The target here is a DUF4224 domain-containing protein from Comamonas, a small and largely helical protein whose family name simply marks a domain of unknown function. The sequence may be one domain of a larger protein: MAEFLTSQERRELTGFAWRGKQADWLRSKGLPFKTDGSRLIVLRTHVHQWLAGKKFSGGGGVNLGAIK

The binder is an antibody Fv, with a heavy variable chain (HC) and a light variable chain (LC). This is the starting design: VH: QVQLVQSGGEVKKPGASVKVSCKASGYTFTKYYISWVRQAPGQGLEWMGWINPKNGLTNYEQKFQGRVTMTTDTSTGTAYMELRSLTSDDTAVYYCARERLPGGGGGGSDDMDVWGQGTTVTVSS VL: DIQLTQSPDSLAVSLGERATINCKSSQSSSLSQFLNFALAWYQQKPGQPPKLLIYWASKRASGVPDRFSGSGSGTDFTLTISSLQAEDVAVYYCQQDLVFPYTFGGGTKVDIK

Residues are numbered sequentially along each chain as shown, not by an antibody scheme. All structures and rankings below come from computation, so the binding effects are plausible predictions, not measurements.

The site combines helix faces with nearby loops. One part has the target's Glu9, Glu12 and Leu13, with Gly15 and Phe16 in the loop just after. Another has Asp24, Trp25, Ser28 and Lys29. A third has Arg44, His48, Trp50, Leu51 and Ala52, running into a loop with Lys54 and Lys55. So a binder meets greasy patches, acids and lysines within one footprint.

In the starting model, HC covers Phe16, Trp25, Ser28 and Lys29, while LC covers the Glu9/Glu12 face and the His48/Leu51/Ala52 patch. Each round below makes one mutation in the best design so far and compares the result with that design.

Round 1 is HC p.Asn59Trp, in CDR-H2. Asn59 hydrogen-bonds through its side chain to the backbone of the target's Gly15 and lies against Phe16.

The variant is expected to be a weaker binder, so the starting design stays. This is not for want of contacts: Trp59 keeps the hydrogen bond, touches both Gly15 and Phe16, and LC Phe100 picks up Leu13, Thr14 and Trp25. The contacts don't explain the loss; a cost in fitting the much larger side chain is one possibility.

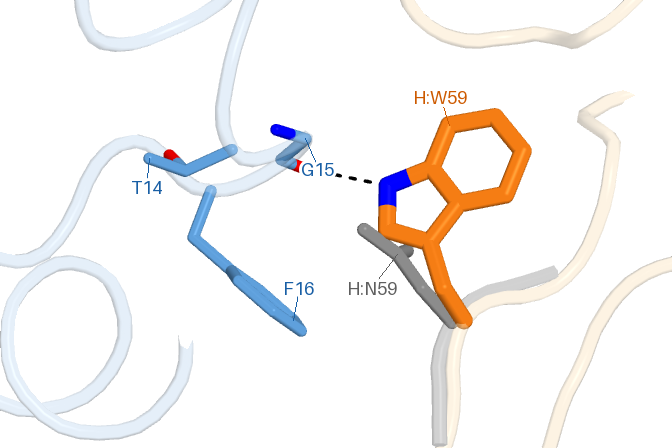
HC p.Asn59Trp near the target's Thr14, Gly15 and Phe16, with the old side chain in gray, the new one in orange and the target's residues in blue. Only one of the repeated predictions is pictured each time, with dashes for its possible hydrogen bonds; the text counts only contacts that most of the models share.

Round 2 turns to CDR-H3 with HC p.Gly104Ser. Gly104 shares a backbone-to-backbone hydrogen bond with the target's Ser28.

By the score the two designs are level, and the starting design remains the best design so far. Ser104 loses that hydrogen bond and makes only slight contact with Ser28 and Gly59. The bond's disappearance without a visible penalty suggests that it contributes little here.

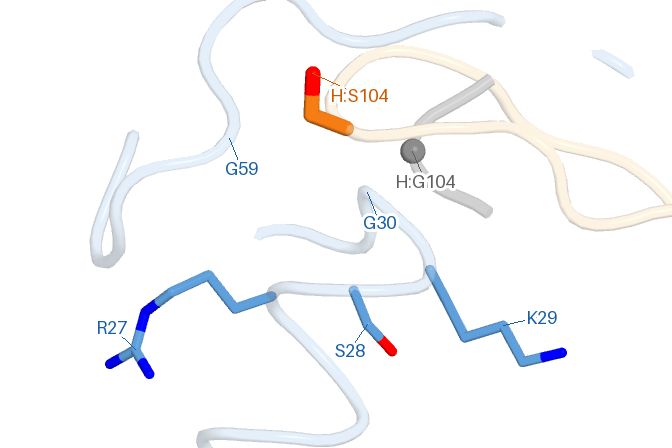
HC p.Gly104Ser beside the target's Arg27, Ser28, Lys29, Gly30 and Gly59.

Round 3 is LC p.Leu31Ile, in CDR-L1. Leu31 sits against the target's Glu9 and Leu13. The swap keeps the side chain's size and greasiness, and changes only where it branches.

The variant is far inferior by the score, and it is not carried forward. The model no longer places it on the target with any confidence, so there are no new contacts to read. Since size and polarity hardly change, the difference in shape is the likeliest cause, but that is a guess.

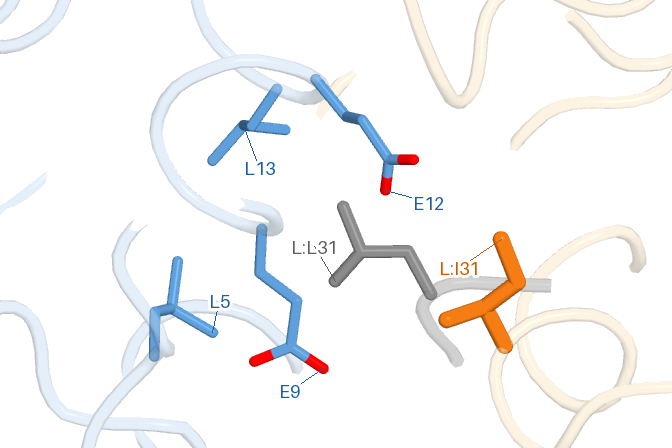
LC p.Leu31Ile laid onto the earlier design's pose, with the target's Leu5, Glu9, Glu12 and Leu13.

Round 4 is LC p.Phe37Trp, also in CDR-L1. Phe37 rests on the target's His48, Leu51 and Ala52, at the heart of the greasy patch.

This one, too, is expected to be a much weaker binder, and the starting design stands. Again the model offers no reliable placement. Tryptophan is aromatic like phenylalanine but larger, so the patch may lack room for it.

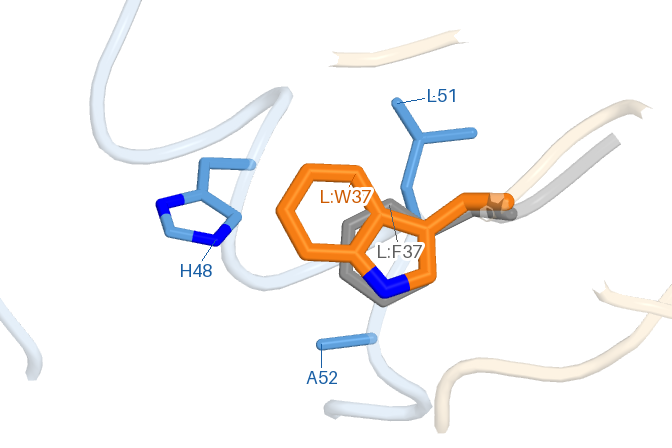
LC p.Phe37Trp laid onto the earlier design's pose, with the target's His48, Leu51 and Ala52.

Round 5 is HC p.Gly105Asp, in CDR-H3. Gly105 only grazes the target's Lys29 and Lys55, and the mutation puts a negative charge near those two positive ones.

The score hardly separates the variant from its parent, so nothing changes. Asp105 makes slight contact with Lys55 and none with Lys29, and no salt bridge forms. Opposite charges in the same neighbourhood are evidently not enough; they have to meet.

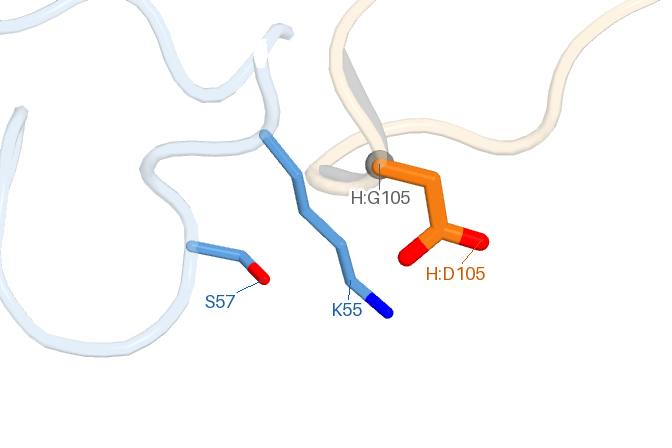
HC p.Gly105Asp with the target's Lys55 and Ser57.

Round 6 is LC p.Phe100Trp, in CDR-L3. Phe100 pairs backbone to backbone with the target's Glu12, and its side chain lies over Gly15.

The predicted binding is about equal, and the starting design is kept. Trp100 preserves both contacts, while HC Leu57 now reaches the target's Trp25. One large aromatic side chain seems to do the job of the other here, which fits a hydrogen bond made by the backbone.

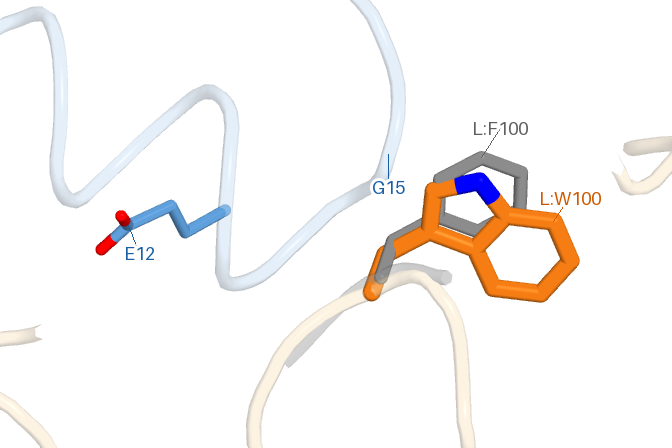
LC p.Phe100Trp with the target's Glu12 and Gly15.

Round 7 is HC p.Asn52Thr, in CDR-H2. Asn52 has just a slight contact with the target's Ser28.

The outcome is a draw by the score, and the starting design remains in place. Thr52 has no lasting contact with the target. With so little contact to lose, a neutral result is unsurprising.

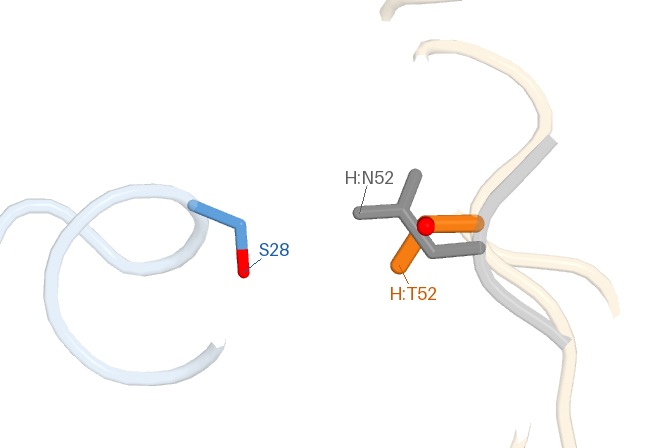
HC p.Asn52Thr near the target's Ser28.

Round 8 is HC p.Tyr33Trp, in CDR-H1. Tyr33 hydrogen-bonds to the target's Ser28 and lies along Lys29.

The variant is expected to be a stronger binder, and it becomes the best design so far; every later round carries Trp33. The tryptophan gives up the tyrosine's hydrogen bond but spreads over the target's Trp25, Ser28 and Lys29. Meanwhile HC Asn52, unchanged in this design, now hydrogen-bonds to Ser28. The likely gain is the larger aromatic surface set against Trp25, with Asn52 perhaps making up for the lost polar contact.

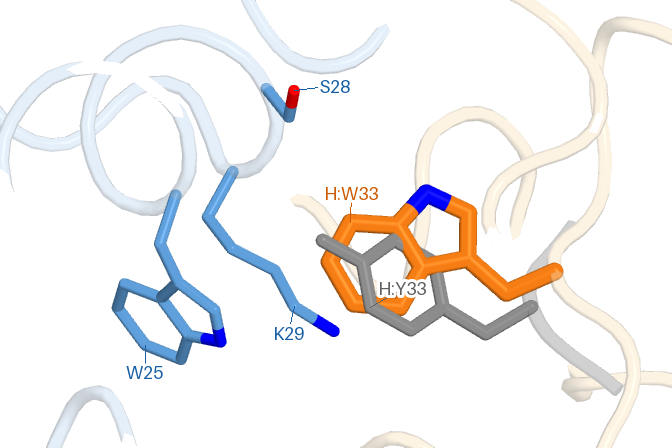
HC p.Tyr33Trp with the target's Trp25, Ser28 and Lys29.

Round 9 is LC p.Ala38Arg, in CDR-L1 right beside Phe37. Ala38 has no lasting contact with the target.

This is superior by the score, so the best design so far now carries both HC Trp33 and LC Arg38. Arg38 lies against the target's Leu51, and HC Gly106 gains a backbone-to-backbone hydrogen bond with the target's Trp50. The carbon-rich stretch of the arginine side chain probably supplies the contact with Leu51, where alanine is too short to do much.

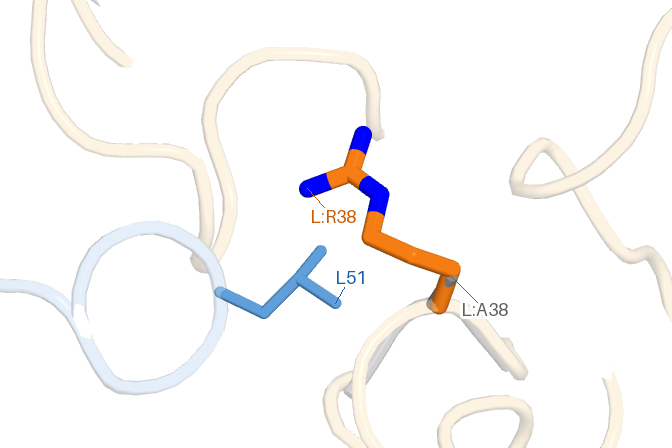
LC p.Ala38Arg with the target's Leu51.

Round 10 is LC p.Ser29Tyr, in CDR-L1. Ser29 hydrogen-bonds to the target's Glu12.

The variant is expected to be a weaker binder, and the Trp33/Arg38 design stays. Tyr29 has only slight contact with Glu12. LC Ser30 now lies against Glu9, but the Gly106 hydrogen bond to the target's Trp50 goes, as does the contact between LC Trp56 and Ala52. Tyrosine can still hydrogen-bond, so its bulk is the more likely problem.

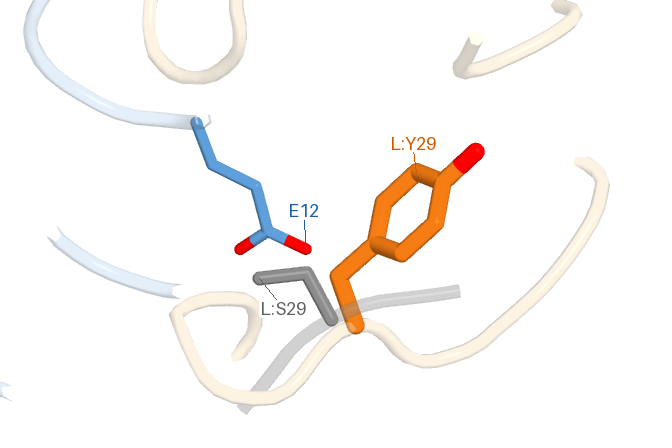
LC p.Ser29Tyr with the target's Glu12.

Round 11 returns to Phe37 with LC p.Phe37Ser. In the current best design the phenylalanine still covers the target's His48, Leu51 and Ala52.

By the score this is inferior, and it is dropped. Ser37 touches only Leu51. LC Phe34 finds Val47, but LC Leu98 loses Leu51, LC Trp56 loses Ala52 and the Gly106 hydrogen bond disappears. A small polar side chain likely can't fill the space of an aromatic ring on a greasy patch.

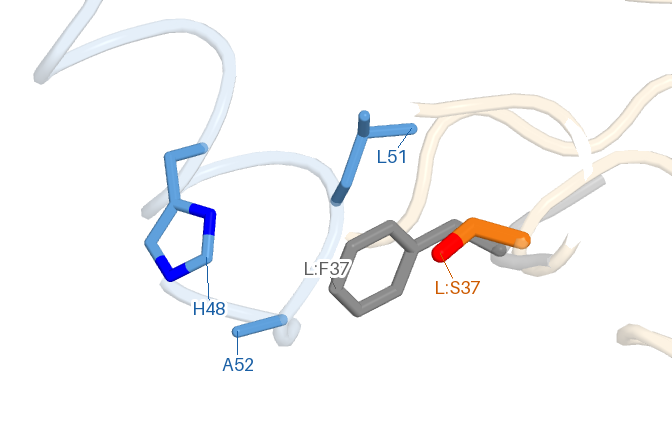
LC p.Phe37Ser with the target's His48, Leu51 and Ala52.

Round 12 is LC p.Leu98Ala, in CDR-L3. Leu98 sits on the target's Leu51.

Weaker binding is predicted, so the best design so far is unchanged. Ala98 makes only slight contact with Glu12 and Leu13, while the Trp56 contact with Ala52 and the Gly106 hydrogen bond are both lost. Alanine is greasy but short, and the missing bulk against Leu51 is the plausible reason.

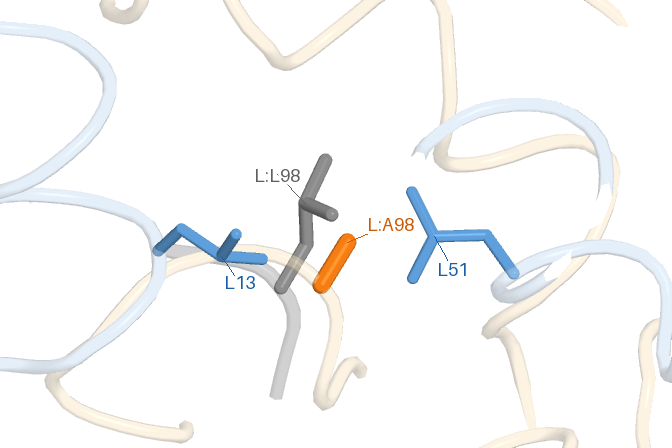
LC p.Leu98Ala with the target's Leu13 and Leu51.

Round 13 is HC p.Asp110Arg, in CDR-H3. Asp110 forms a salt bridge with the target's Lys29, and the mutation reverses its charge.

Even so, the score puts the two designs about level, and the parent is kept. Arg110 has no lasting contact with the target. HC Asn55 loses its hydrogen bond to Ser28, HC Leu57 its contact with Trp25, and Gly106 its bond to the target's Trp50. HC Glu99 also pairs with Lys29, which may make the second acid dispensable.

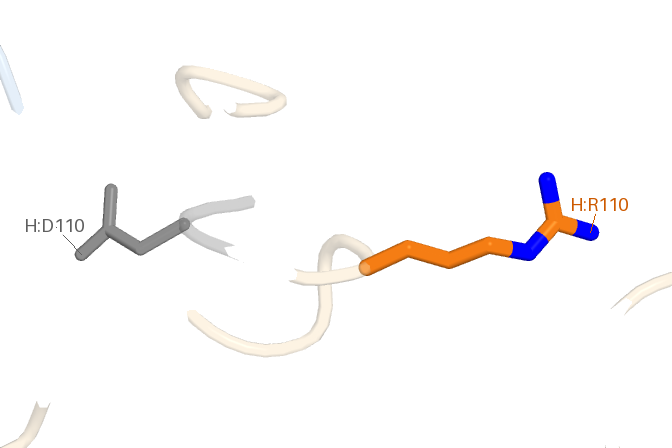
HC p.Asp110Arg, with the old binder laid onto the new pose and no target residue close enough to be drawn.

Round 14 is LC p.Ser30Asn, in CDR-L1. Ser30 hydrogen-bonds to the target's Glu9.

No real difference is predicted, and the best design so far carries on. Asn30 has only slight contact with Glu9, and the Gly106 hydrogen bond is absent. This polar contact at the edge of Glu9 seems to count for little.

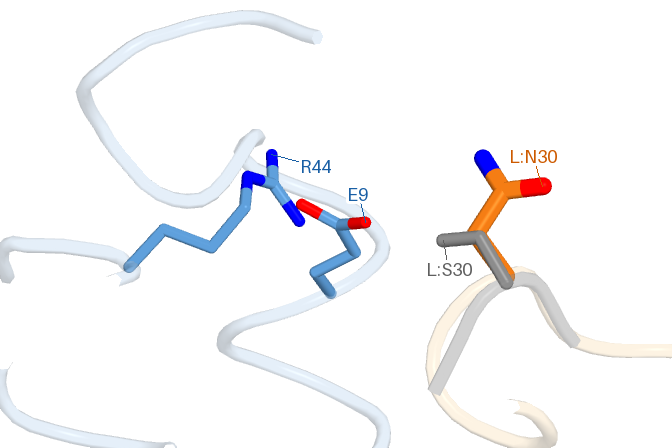
LC p.Ser30Asn with the target's Glu9 and Arg44.

Round 15 is HC p.Asp110Asn, which removes the charge that pairs with the target's Lys29 but keeps the side chain nearly the same size.

The variant is on a par with its parent, which stays. Asn110 makes no lasting contact, and the Gly106 hydrogen bond goes too. The reading from the arginine swap still fits: Glu99 may be enough for Lys29.

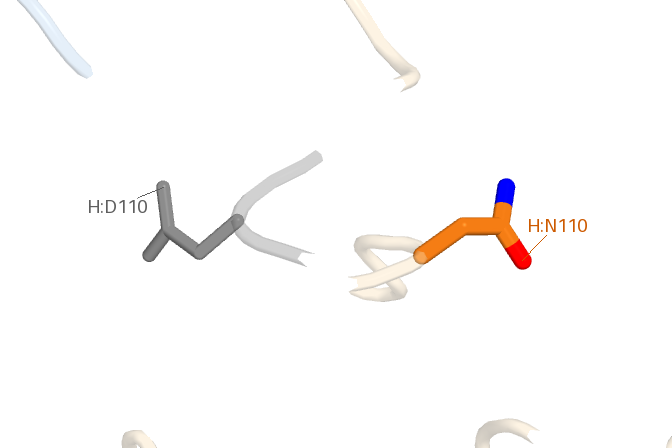
HC p.Asp110Asn, with the old binder laid onto the new pose and no target residue close enough to be drawn.

Round 16 tries HC p.Asp110Ser, replacing the same acid with a small, neutral side chain.

Once more the predicted binding is essentially unchanged, and the parent is retained. Ser110 just touches Lys29, and the Gly106 hydrogen bond is missing again. Three quite different replacements now leave the ranking where it was, so the modelled salt bridge at 110 looks expendable.

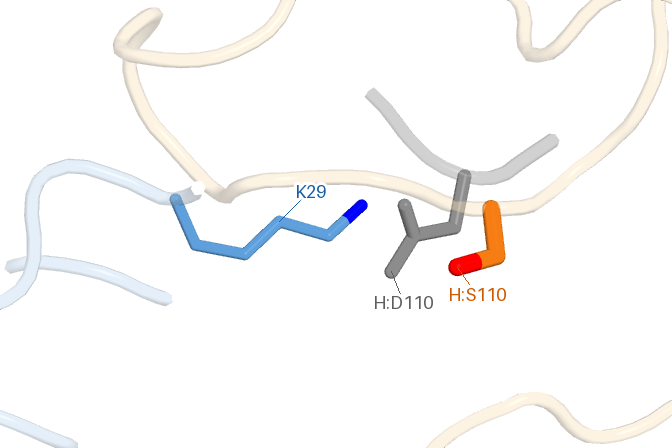
HC p.Asp110Ser with the target's Lys29.

Round 17 is LC p.Phe37Tyr, which keeps the ring over the target's His48, Leu51 and Ala52 and adds a hydroxyl group.

The score calls it even, so Phe37 stays. Tyr37 holds all three contacts and adds a hydrogen bond to His48, while LC Phe34 reaches Arg44. The extra bond brings no predicted gain, perhaps because exposing the hydroxyl to water was already just as comfortable.

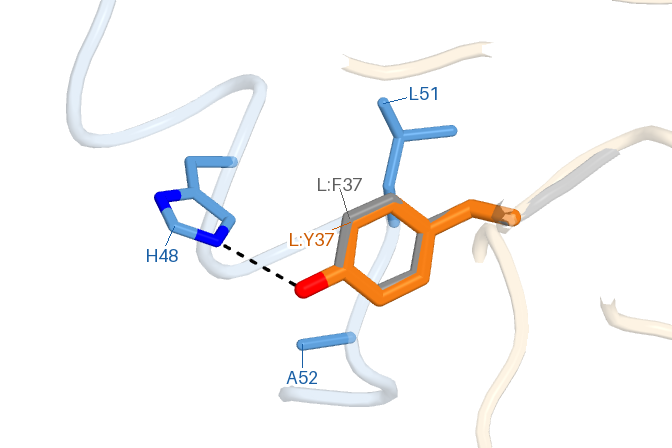
LC p.Phe37Tyr with the target's His48, Leu51 and Ala52.

The overall best is therefore the starting design plus HC p.Tyr33Trp + LC p.Ala38Arg. It is predicted to be a far stronger binder than the start, though its modelled interface deserves only moderate confidence: VH: QVQLVQSGGEVKKPGASVKVSCKASGYTFTKYWISWVRQAPGQGLEWMGWINPKNGLTNYEQKFQGRVTMTTDTSTGTAYMELRSLTSDDTAVYYCARERLPGGGGGGSDDMDVWGQGTTVTVSS VL: DIQLTQSPDSLAVSLGERATINCKSSQSSSLSQFLNFRLAWYQQKPGQPPKLLIYWASKRASGVPDRFSGSGSGTDFTLTISSLQAEDVAVYYCQQDLVFPYTFGGGTKVDIK

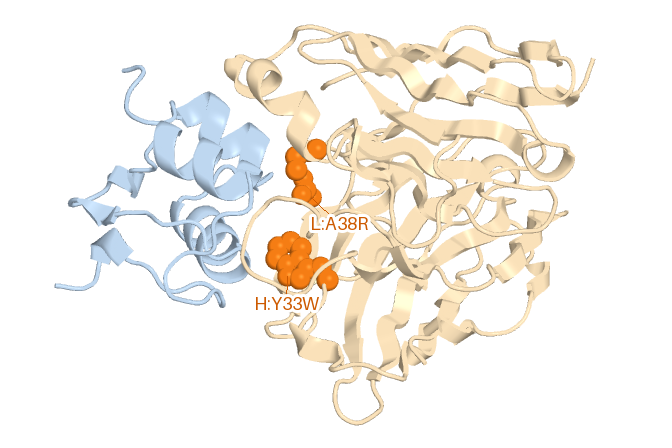
The whole final complex, with the target in pale blue, the binder in pale orange and the side chains that differ from the start as orange spheres.

So what does this target want from a binder? The predictions favor a broad aromatic at HC 33, where tryptophan covers the target's Trp25, Ser28 and Lys29 better than tyrosine does. On the light chain, they favor greasy contacts around Leu51: a phenylalanine or tyrosine at LC 37, a leucine rather than an alanine at LC 98, and a long side chain such as arginine at LC 38. At LC 37, serine is too little, and tryptophan appears to be too much, though that was tried only in the starting design.

Some positions call for restraint. Keep leucine at LC 31, since even isoleucine is predicted to cost a great deal. Keep the small serine at LC 29 facing Glu12, and asparagine at HC 59 by Gly15 and Phe16, where a tryptophan adds contacts yet ranks worse. LC 100 accepts either phenylalanine or tryptophan.

Other positions look forgiving: HC 104, HC 105, HC 110 and LC 30 all took a change without a clear shift. HC 52 did as well, but only before Trp33 arrived and Asn52 gained its hydrogen bond to Ser28, so threonine there would need a fresh test. Nor should the Gly106 hydrogen bond be given much weight: it vanishes in weaker variants and in neutral ones alike.

The broader lesson is to avoid counting contacts as if they were all worth the same. In these predictions, well-fitted greasy and aromatic surface matters more often than one extra hydrogen bond or salt bridge, and bulk helps only where the site has room for it.